# Varying a minibinder against a bacterial helix-turn-helix protein

The surface covered by this binder was a small, mostly helical patch on a helix-turn-helix domain-containing protein from Pseudomonadaceae. A proline and a tryptophan offered nonpolar faces there, among glutamines, a serine, a histidine and the positively charged side chains of lysine and arginine.

Target sequence: METTKSDSDLCREALEKVLELCKGSQSELARRIGGTVKQPHVWKWLRAGRVPVERVHAVSRAVDGAVLPHELRPDLPELFPAPDVVSAAAGKLVASGGSAVAKAA

Starting binder sequence: SFHIPKRLTKRFERIYIDYLNNGKTVSKDLVKEFAKALQDLKDNADKYGFPQEVKEFVNNAPDLPPEEQVEFMWELVQEQ

Co-folded model of the target and the binder:
């Protein structure tokens, strides 16, 4: 039983990490997400301490996957399962130019 | 550590109640009334002690549909 009591803490920490990657700017995060998301939406997410389910993937993309969907909502593993170790390694190698992917092929 | 004057808090509350009573819609008259109250917040943000995120909130709120503006402003009023 590994951190069920702190799921809300983990959700908040992940969102705060996203905000930190946007230099603390809620407006910058909203701009990166685009669409109908505006700074007041980000303000509300921070008050709630979590990203709403329908925005999780967009938030992860806004920081280029530096914070992954399962990290943003660890309380919802059925919706956002953690990638296996191989997939996570491949994502990191793609960011460094994709050379390791060529190895697997 | 910020405050919204009671006269504006009451105005946002009346607008929110009317919004709920009208099936979560905002009438043209309420849009105008809301915009004036929101402009007061923008103009006096420093006087009211707004931290940066609240200043951004009131500056960006007009970009939302009116129904969302009413909902979010009521939430902001409750946070002070």
């Amino acid at each position: 039983m590994e951190t069920t009591k702190s799921d809300s803490d983990l959700c908040r920490e992940a969102l705060e990490k996203v905000l930190e990657l946007c230099k603390g700017s809620q407006s910058e995060l909203a701009r990166r997400i685009g669409g109908t998301v505006k700074q007041p939406h980000v303000w509300k997410w921070l008050r709630a301490g979590r990203v709403p389910v329908e925005r999780v993937h967009a938030v992860s993309r806004a920081v280029d996957g530096a914070v992954l969907p399962h990290e943003l909502r660890p309380d919802l593993p059925e919706l956002f399962p953690a990638p296996d170790v191989v997939s996570a390694a491949a994502g990191k190698l793609v960011a460094s130019g994709g050379s390791a992917v060529a190895k697997a092929a | 550590s910020f405050h919204i004057p009671k006269r504006l808090t009451k105005r946002f509350e009346r607008i929110y109640i009317d919004y709920l009573n009208n099936g979560k819609t905002v009438s043209k008259d309420l849009v105008k009334e809301f915009a004036k109250a929101l402009q007061d917040l923008k103009d006096n943000a420093d006087k009211y002690g707004f931290p940066q995120e609240v200043k951004e909130f009131v500056n960006n709120a007009p970009d939302l549909p009116p129904e969302e503006q009413v909902e979010f402003m009521w939430e902001l009023v409750q946070e002070q």

The 80-residue binder faced the target with its third and fourth helices and the loop between them. Helix 3 lay along the target's Q39 and P40, the loop sat beside K38, and helix 4 reached H41, W43, K44 and R47. Every structure and binding effect described here was computed, and none was measured. Each mutant was built on the baseline, meaning the best design up to that point, and compared with it.

1. L64W enlarged a leucine in the binder's loop that had rested against the target's K38 and P40. Predicted binding was far weaker, and the mutant could not be placed reliably on the target. The bulky indole ring probably did not fit the space that leucine had occupied. The starting design remained the baseline.

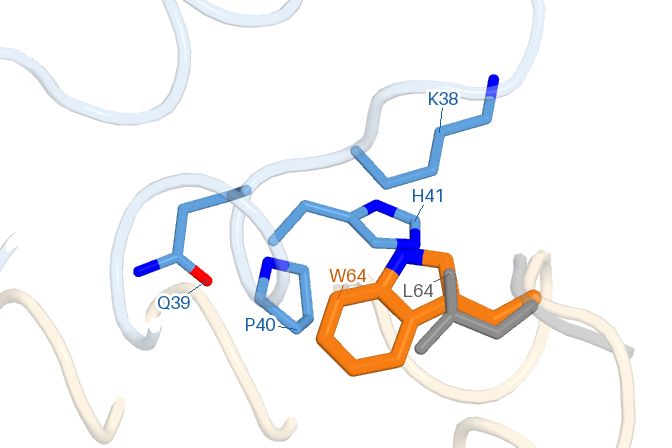
L64W overlaid on the baseline complex near K38, Q39, P40 and H41, with the old side chain gray, the new one orange and target residues blue. Each close-up shows one of several predicted models, with close polar atoms joined by dashes; a bond that most other predictions lack is treated as absent in the text.

2. E53D/E56D shortened two acidic side chains on helix 3. E53 had made a backbone hydrogen bond to the target's Q39, while E56 had leaned on Q39 and hydrogen-bonded to S27. The pair brought a predicted gain. D53 kept the backbone bond and now both touched and hydrogen-bonded to the target's W43. D56 stayed against Q39 but let go of S27, and the binder's E75 lost contact with W43. The shorter carboxylate at 53 may have been well placed to accept a bond from the indole NH, though the effects of the two edits could not be separated. Both entered the baseline.

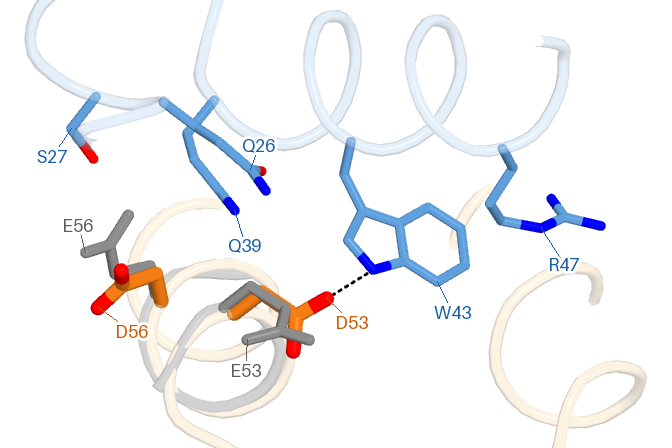
E53D/E56D with the target's Q26, S27, Q39, W43 and R47.

3. F57W put a larger aromatic ring on helix 3, where phenylalanine had covered the target's P40 and W43 and made a backbone hydrogen bond to Q39. The calculation strongly disfavored it. W57 kept all of those interactions, and the only loss was the contact between the binder's E79 and the target's W43. Crowding was possible, but the contacts did not explain so large a drop.

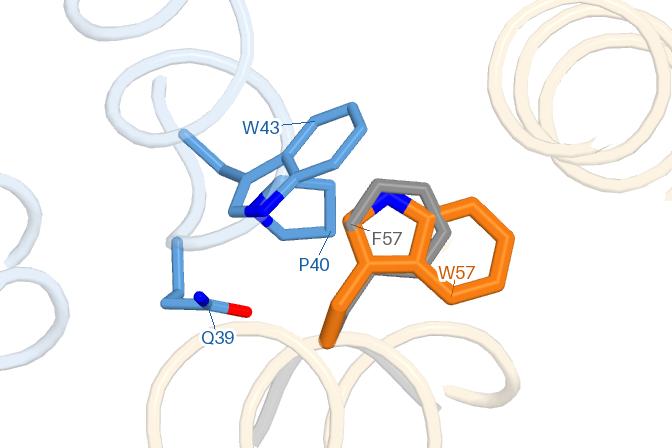
F57W beside the target's Q39, P40 and W43.

4. D53T/A61R changed two sites on helix 3. D53 had hydrogen-bonded to the target's Q39 and W43, whereas A61 had only grazed P40. Predicted affinity fell steeply, and no dependable complex emerged. Either removing the aspartate or bringing a long, positive arginine toward an already positive patch could have been responsible.

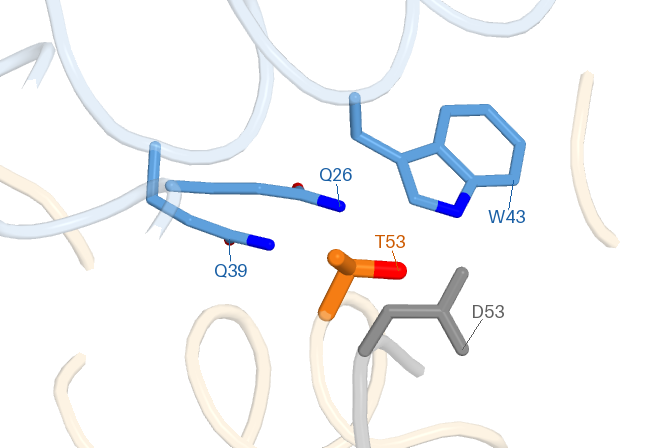
D53T superimposed on the baseline complex, with the target's Q26, Q39 and W43.

5. E68G removed a helix 4 side chain that had hydrogen-bonded to the target's H41. The result was a large predicted loss, with the binder's position left uncertain. Glycine has no side chain to reach the histidine and also tends to loosen helices, so the edit may have cost both a polar anchor and local structure.

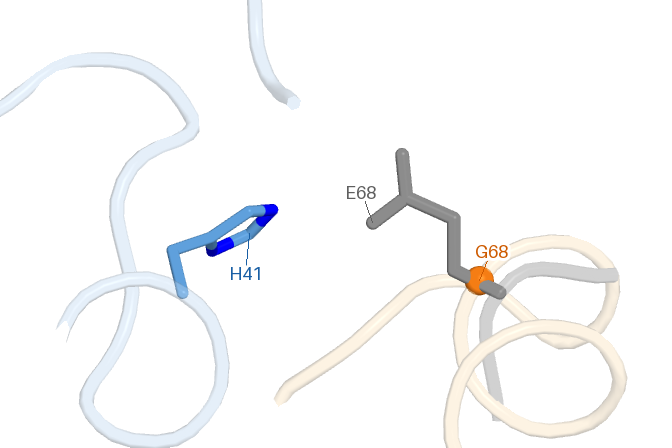
E68G opposite the target's H41.

6. L64Q/F72Q replaced two hydrophobic residues with glutamine. In the loop, L64 had contacted the target's K38 and P40; on helix 4, F72 had lain across P40, H41 and K44. Together the edits were predicted to diminish binding greatly, and they gave no trustworthy bound structure. Polar amides are costly to bury without hydrogen-bond partners, which was a plausible cause, although neither edit could be singled out.

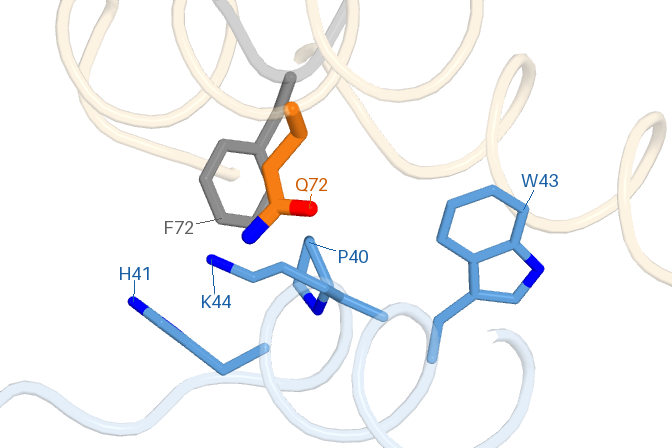
F72Q with the target's P40, H41, W43 and K44.

7. F57S exchanged the helix 3 ring that sat on the target's P40 and W43 for a small hydroxyl side chain. Predicted binding was weaker. S57 still touched both residues, kept its backbone bond to Q39 and added another hydrogen bond there. Its neighbors on the binder rearranged: V54 reached W43, L64 reached H41, and N60 traded packing against Q39 for a hydrogen bond, while D53 and D56 lost their hold on Q39. The new interactions apparently could not replace the broad nonpolar face of phenylalanine, so F57 stayed.

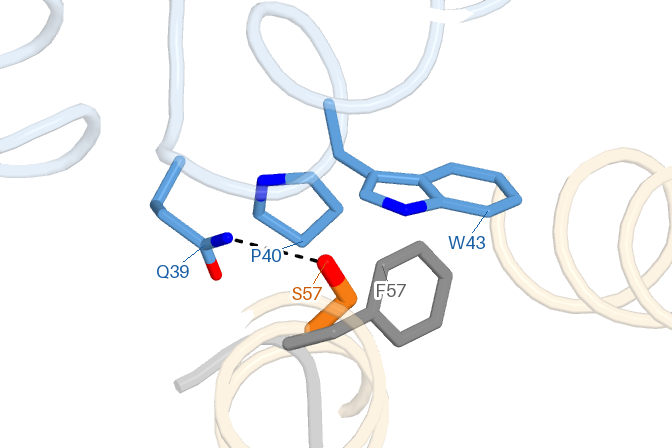
F57S next to the target's Q39, P40 and W43.

8. L64Y/E75K combined an aromatic residue in the loop with a charge reversal on helix 4. L64 had nestled against the target's K38 and P40, and E75 had lain along K44, forming salt bridges with it and with R47. This mutant was heavily disfavored by the calculation, and its interface could not be defined. Lysine would be expected to repel the former partners of E75, and tyrosine may have crowded the loop site, but their shares of the loss were unknown.

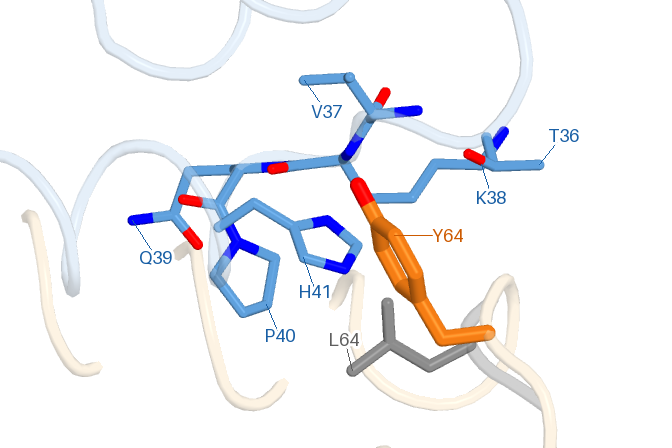
L64Y overlaid on the baseline complex, alongside the target's T36 through H41.

9. L64H placed a polar ring at the loop position that met the target's K38 and P40. Predicted affinity fell sharply, leaving no reliable picture of the contacts. Since histidine is much smaller than tryptophan, bulk alone seemed an incomplete explanation at this site. Leucine's branched, nonpolar shape probably suited the proline ring and the hydrocarbon stem of the lysine.

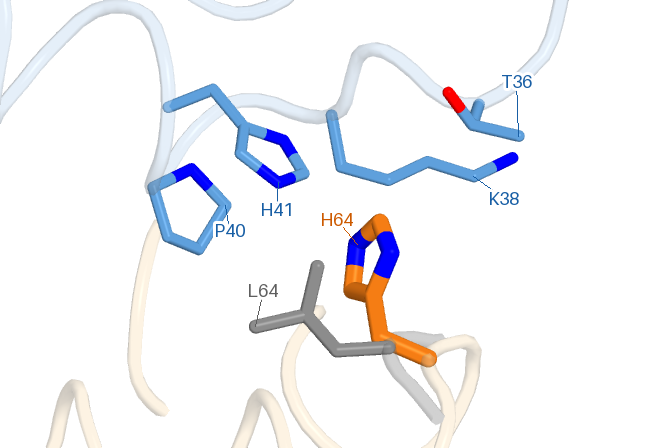
L64H laid over the baseline complex near the target's T36, K38, P40 and H41.

10. D56L swapped a helix 3 aspartate that touched the target's Q39 for a hydrophobic residue of similar shape. A large predicted loss followed, and the binder found no convincing placement. The modest contact of D56 did not account for this. Its negative charge may have helped near the positive patch, or a polar residue may simply have been a better neighbor for the glutamine.

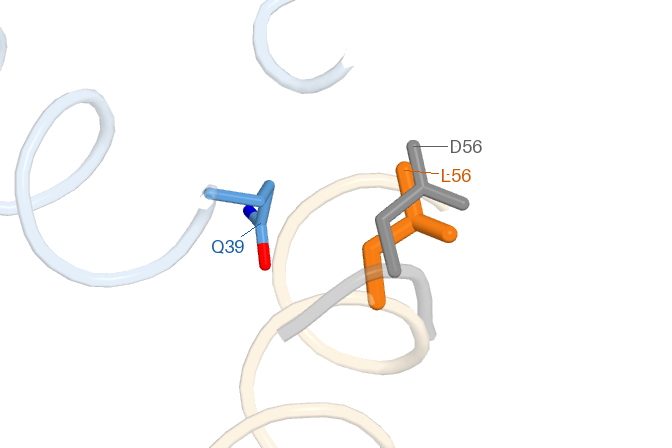
D56L beside the target's Q39.

11. L76R introduced a positive charge on helix 4, where leucine had pressed against the target's W43. Predicted binding was much weaker, with no credible bound arrangement. The likely costs were the loss of a compact nonpolar partner for the indole and repulsion from the target's nearby R47.

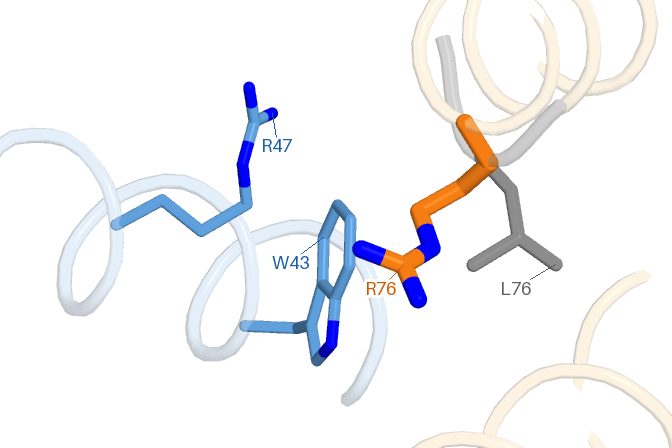
L76R superimposed on the baseline complex, with the target's W43 and R47.

12. A61W greatly enlarged a helix 3 residue that had only just reached the target's P40. The edit was predicted to diminish binding severely. W61 did settle against P40, but elsewhere the binder's D53 lost its backbone bond to Q39, D56 drew away from Q39, and L76 left W43. The large ring seemed to act as a wedge, gaining local contact while displacing both helices.

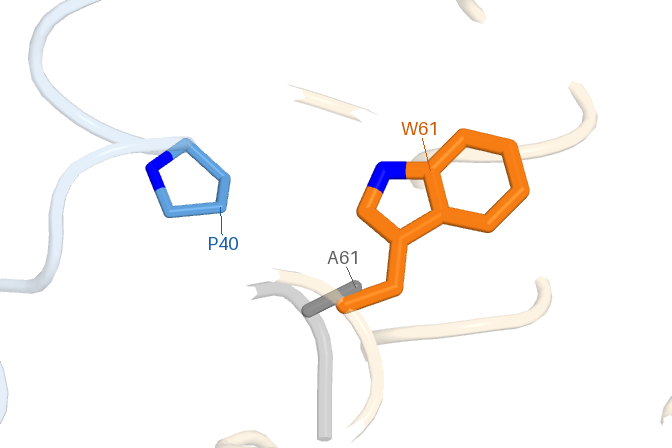
A61W facing the target's P40.

13. L64A trimmed the loop leucine that lay on the target's K38 and P40 down to a methyl group. Predicted affinity fell. A64 reached neither residue and merely brushed H41. The penalty was milder than with tryptophan or histidine, suggesting that an underfilled site was easier to tolerate than an ill-fitting ring.

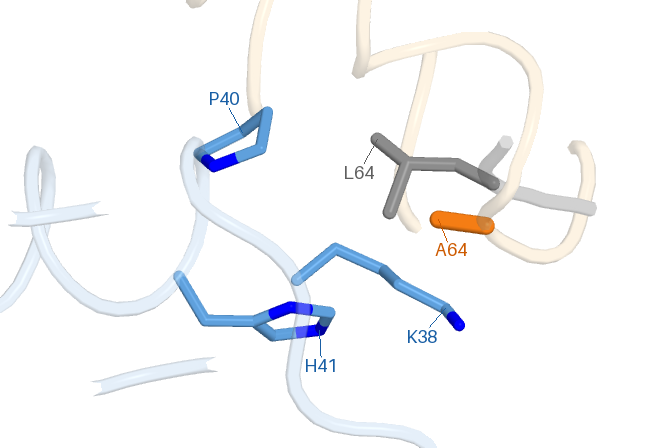
L64A with the target's K38, P40 and H41.

14. D53S altered the helix 3 aspartate that had touched and hydrogen-bonded to the target's W43 while making a backbone bond to Q39. The calculation disfavored this mutant by a wide margin. S53 retained the backbone bond but lost all contact with W43. This pointed to the aspartate side chain as important, since serine lacks both its reach and its charge. The baseline was still the E53D/E56D design.

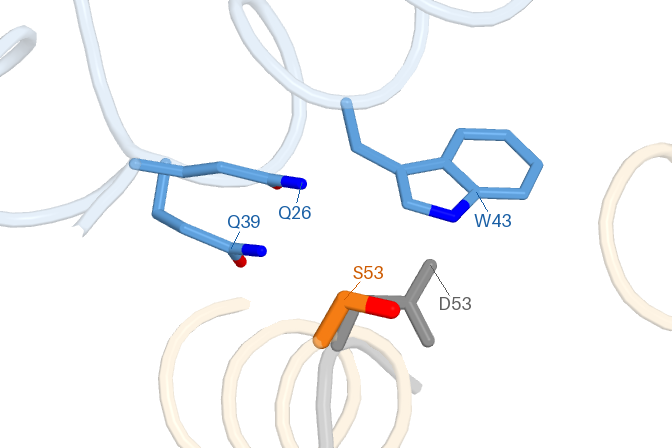
D53S near the target's Q26, Q39 and W43.

15. F72L put a smaller hydrophobic residue on helix 4, in place of a ring that had spanned the target's P40, H41 and K44. Predicted binding was stronger. L72 touched only K44, so the contacts offered no direct explanation. Leucine may have let the surfaces meet with less strain, or its preference for helices may have steadied the binder. F72L was carried forward.

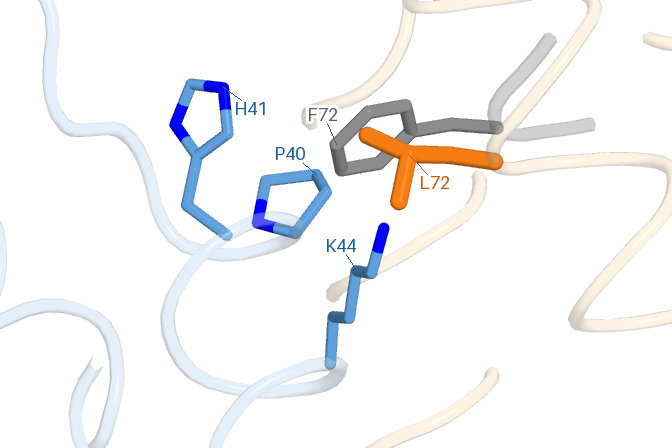
F72L alongside the target's P40, H41 and K44.

16. D56L/L76I replaced the helix 3 aspartate next to the target's Q39 and the helix 4 leucine next to W43. Predicted affinity fell far below that of the baseline, and the complex was too uncertain to interpret. D56L had already caused a large loss alone and could have done so again, so this mutant revealed little about isoleucine at 76.

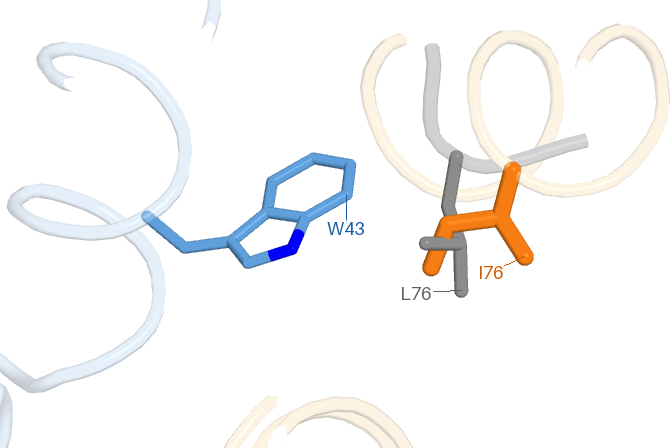
L76I beside the target's W43.

17. E75A removed a helix 4 glutamate that, in this baseline, ran alongside the target's K44 and formed a salt bridge with it. The predicted loss was large, and no well-defined interface remained. Alanine supplies neither the length nor the charge to pair with lysine, which suggested that the ion pair helped hold helix 4 in place.

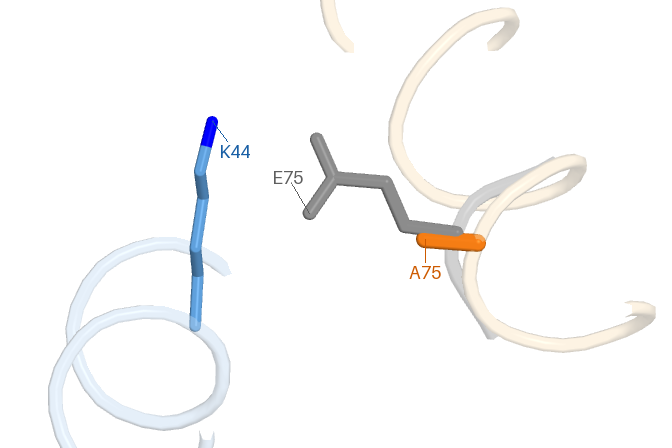
E75A overlaid on the baseline complex, with the target's K44.

18. A61L lengthened the helix 3 alanine that made only glancing contact with the target's P40. The edit was predicted to boost binding. L61 sat against P40, and the binder's L64 extended its contacts to H41. Leucine appeared large enough to fill the gap over the proline without dislodging its neighbors as tryptophan had. A61L joined the baseline.

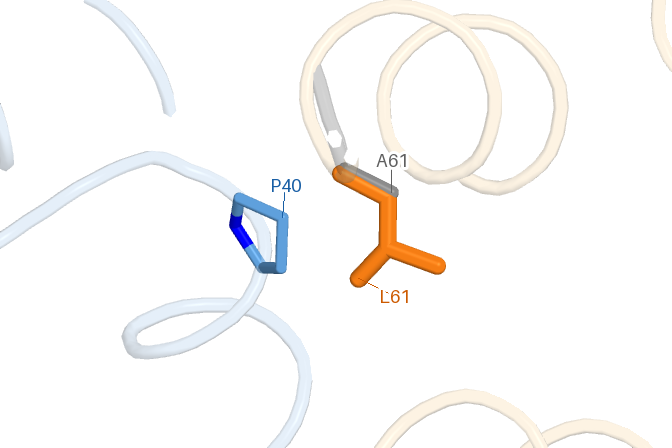
A61L next to the target's P40.

19. E79A shortened a glutamate near the end of helix 4. In the baseline it touched the target's W43 and R47, though without the salt bridge to R47 seen in the starting design. Predicted affinity rose. A79 still contacted both residues, while the binder's E75 gave up its packing against K44, kept that salt bridge and gained another with R47. A methyl group was apparently enough at 79, and removing the neighboring acid may have freed R47 to pair with E75. The edit was kept.

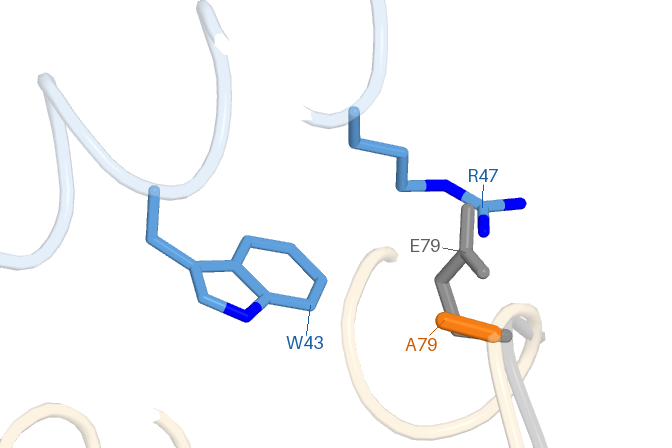
E79A with the target's W43 and R47.

The best design of the series carried E53D/E56D/A61L/F72L/E79A. Its predicted binding was far stronger than that of the starting design, and its interface was modelled with confidence.

Final binder sequence: SFHIPKRLTKRFERIYIDYLNNGKTVSKDLVKEFAKALQDLKDNADKYGFPQDVKDFVNNLPDLPPEEQVELMWELVQAQ

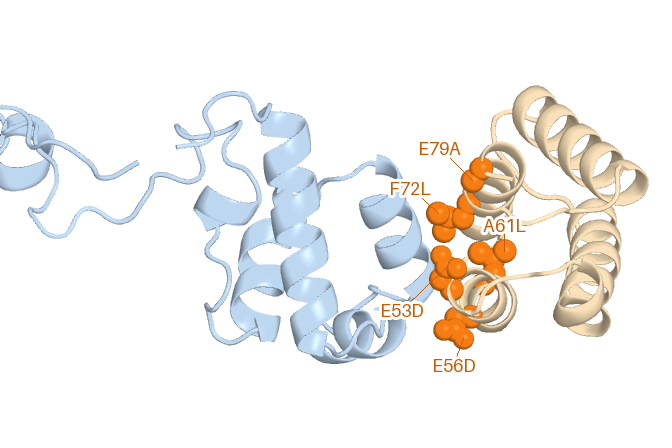
The whole final complex, with the target pale blue, the binder pale orange and the side chains that differ from the start shown as orange spheres.

Taken together, the predictions favored a closely fitted nonpolar cover over the target's P40 and W43. On the binder, that meant phenylalanine at 57 spanning both, leucines at 61 and 64 around the proline, and leucine at 76 against the tryptophan. More bulk was no guarantee of a gain: leucine was preferred to phenylalanine at 72, and alanine to glutamate at 79.

Around that core, the predictions favored acidic residues at particular sites. The binder's D53 hydrogen-bonded to the target's W43, D56 sat beside Q39, E68 bonded to H41, and E75 paired with K44 and R47. Replacing any one of these acids with the neutral residue tested there brought a large predicted loss. The calculation also argued against tryptophan at 57, 61 or 64, histidine at 64, very small side chains at 57 or 64, and arginine at 76, where helix 4 ran close to the target's own positive charges.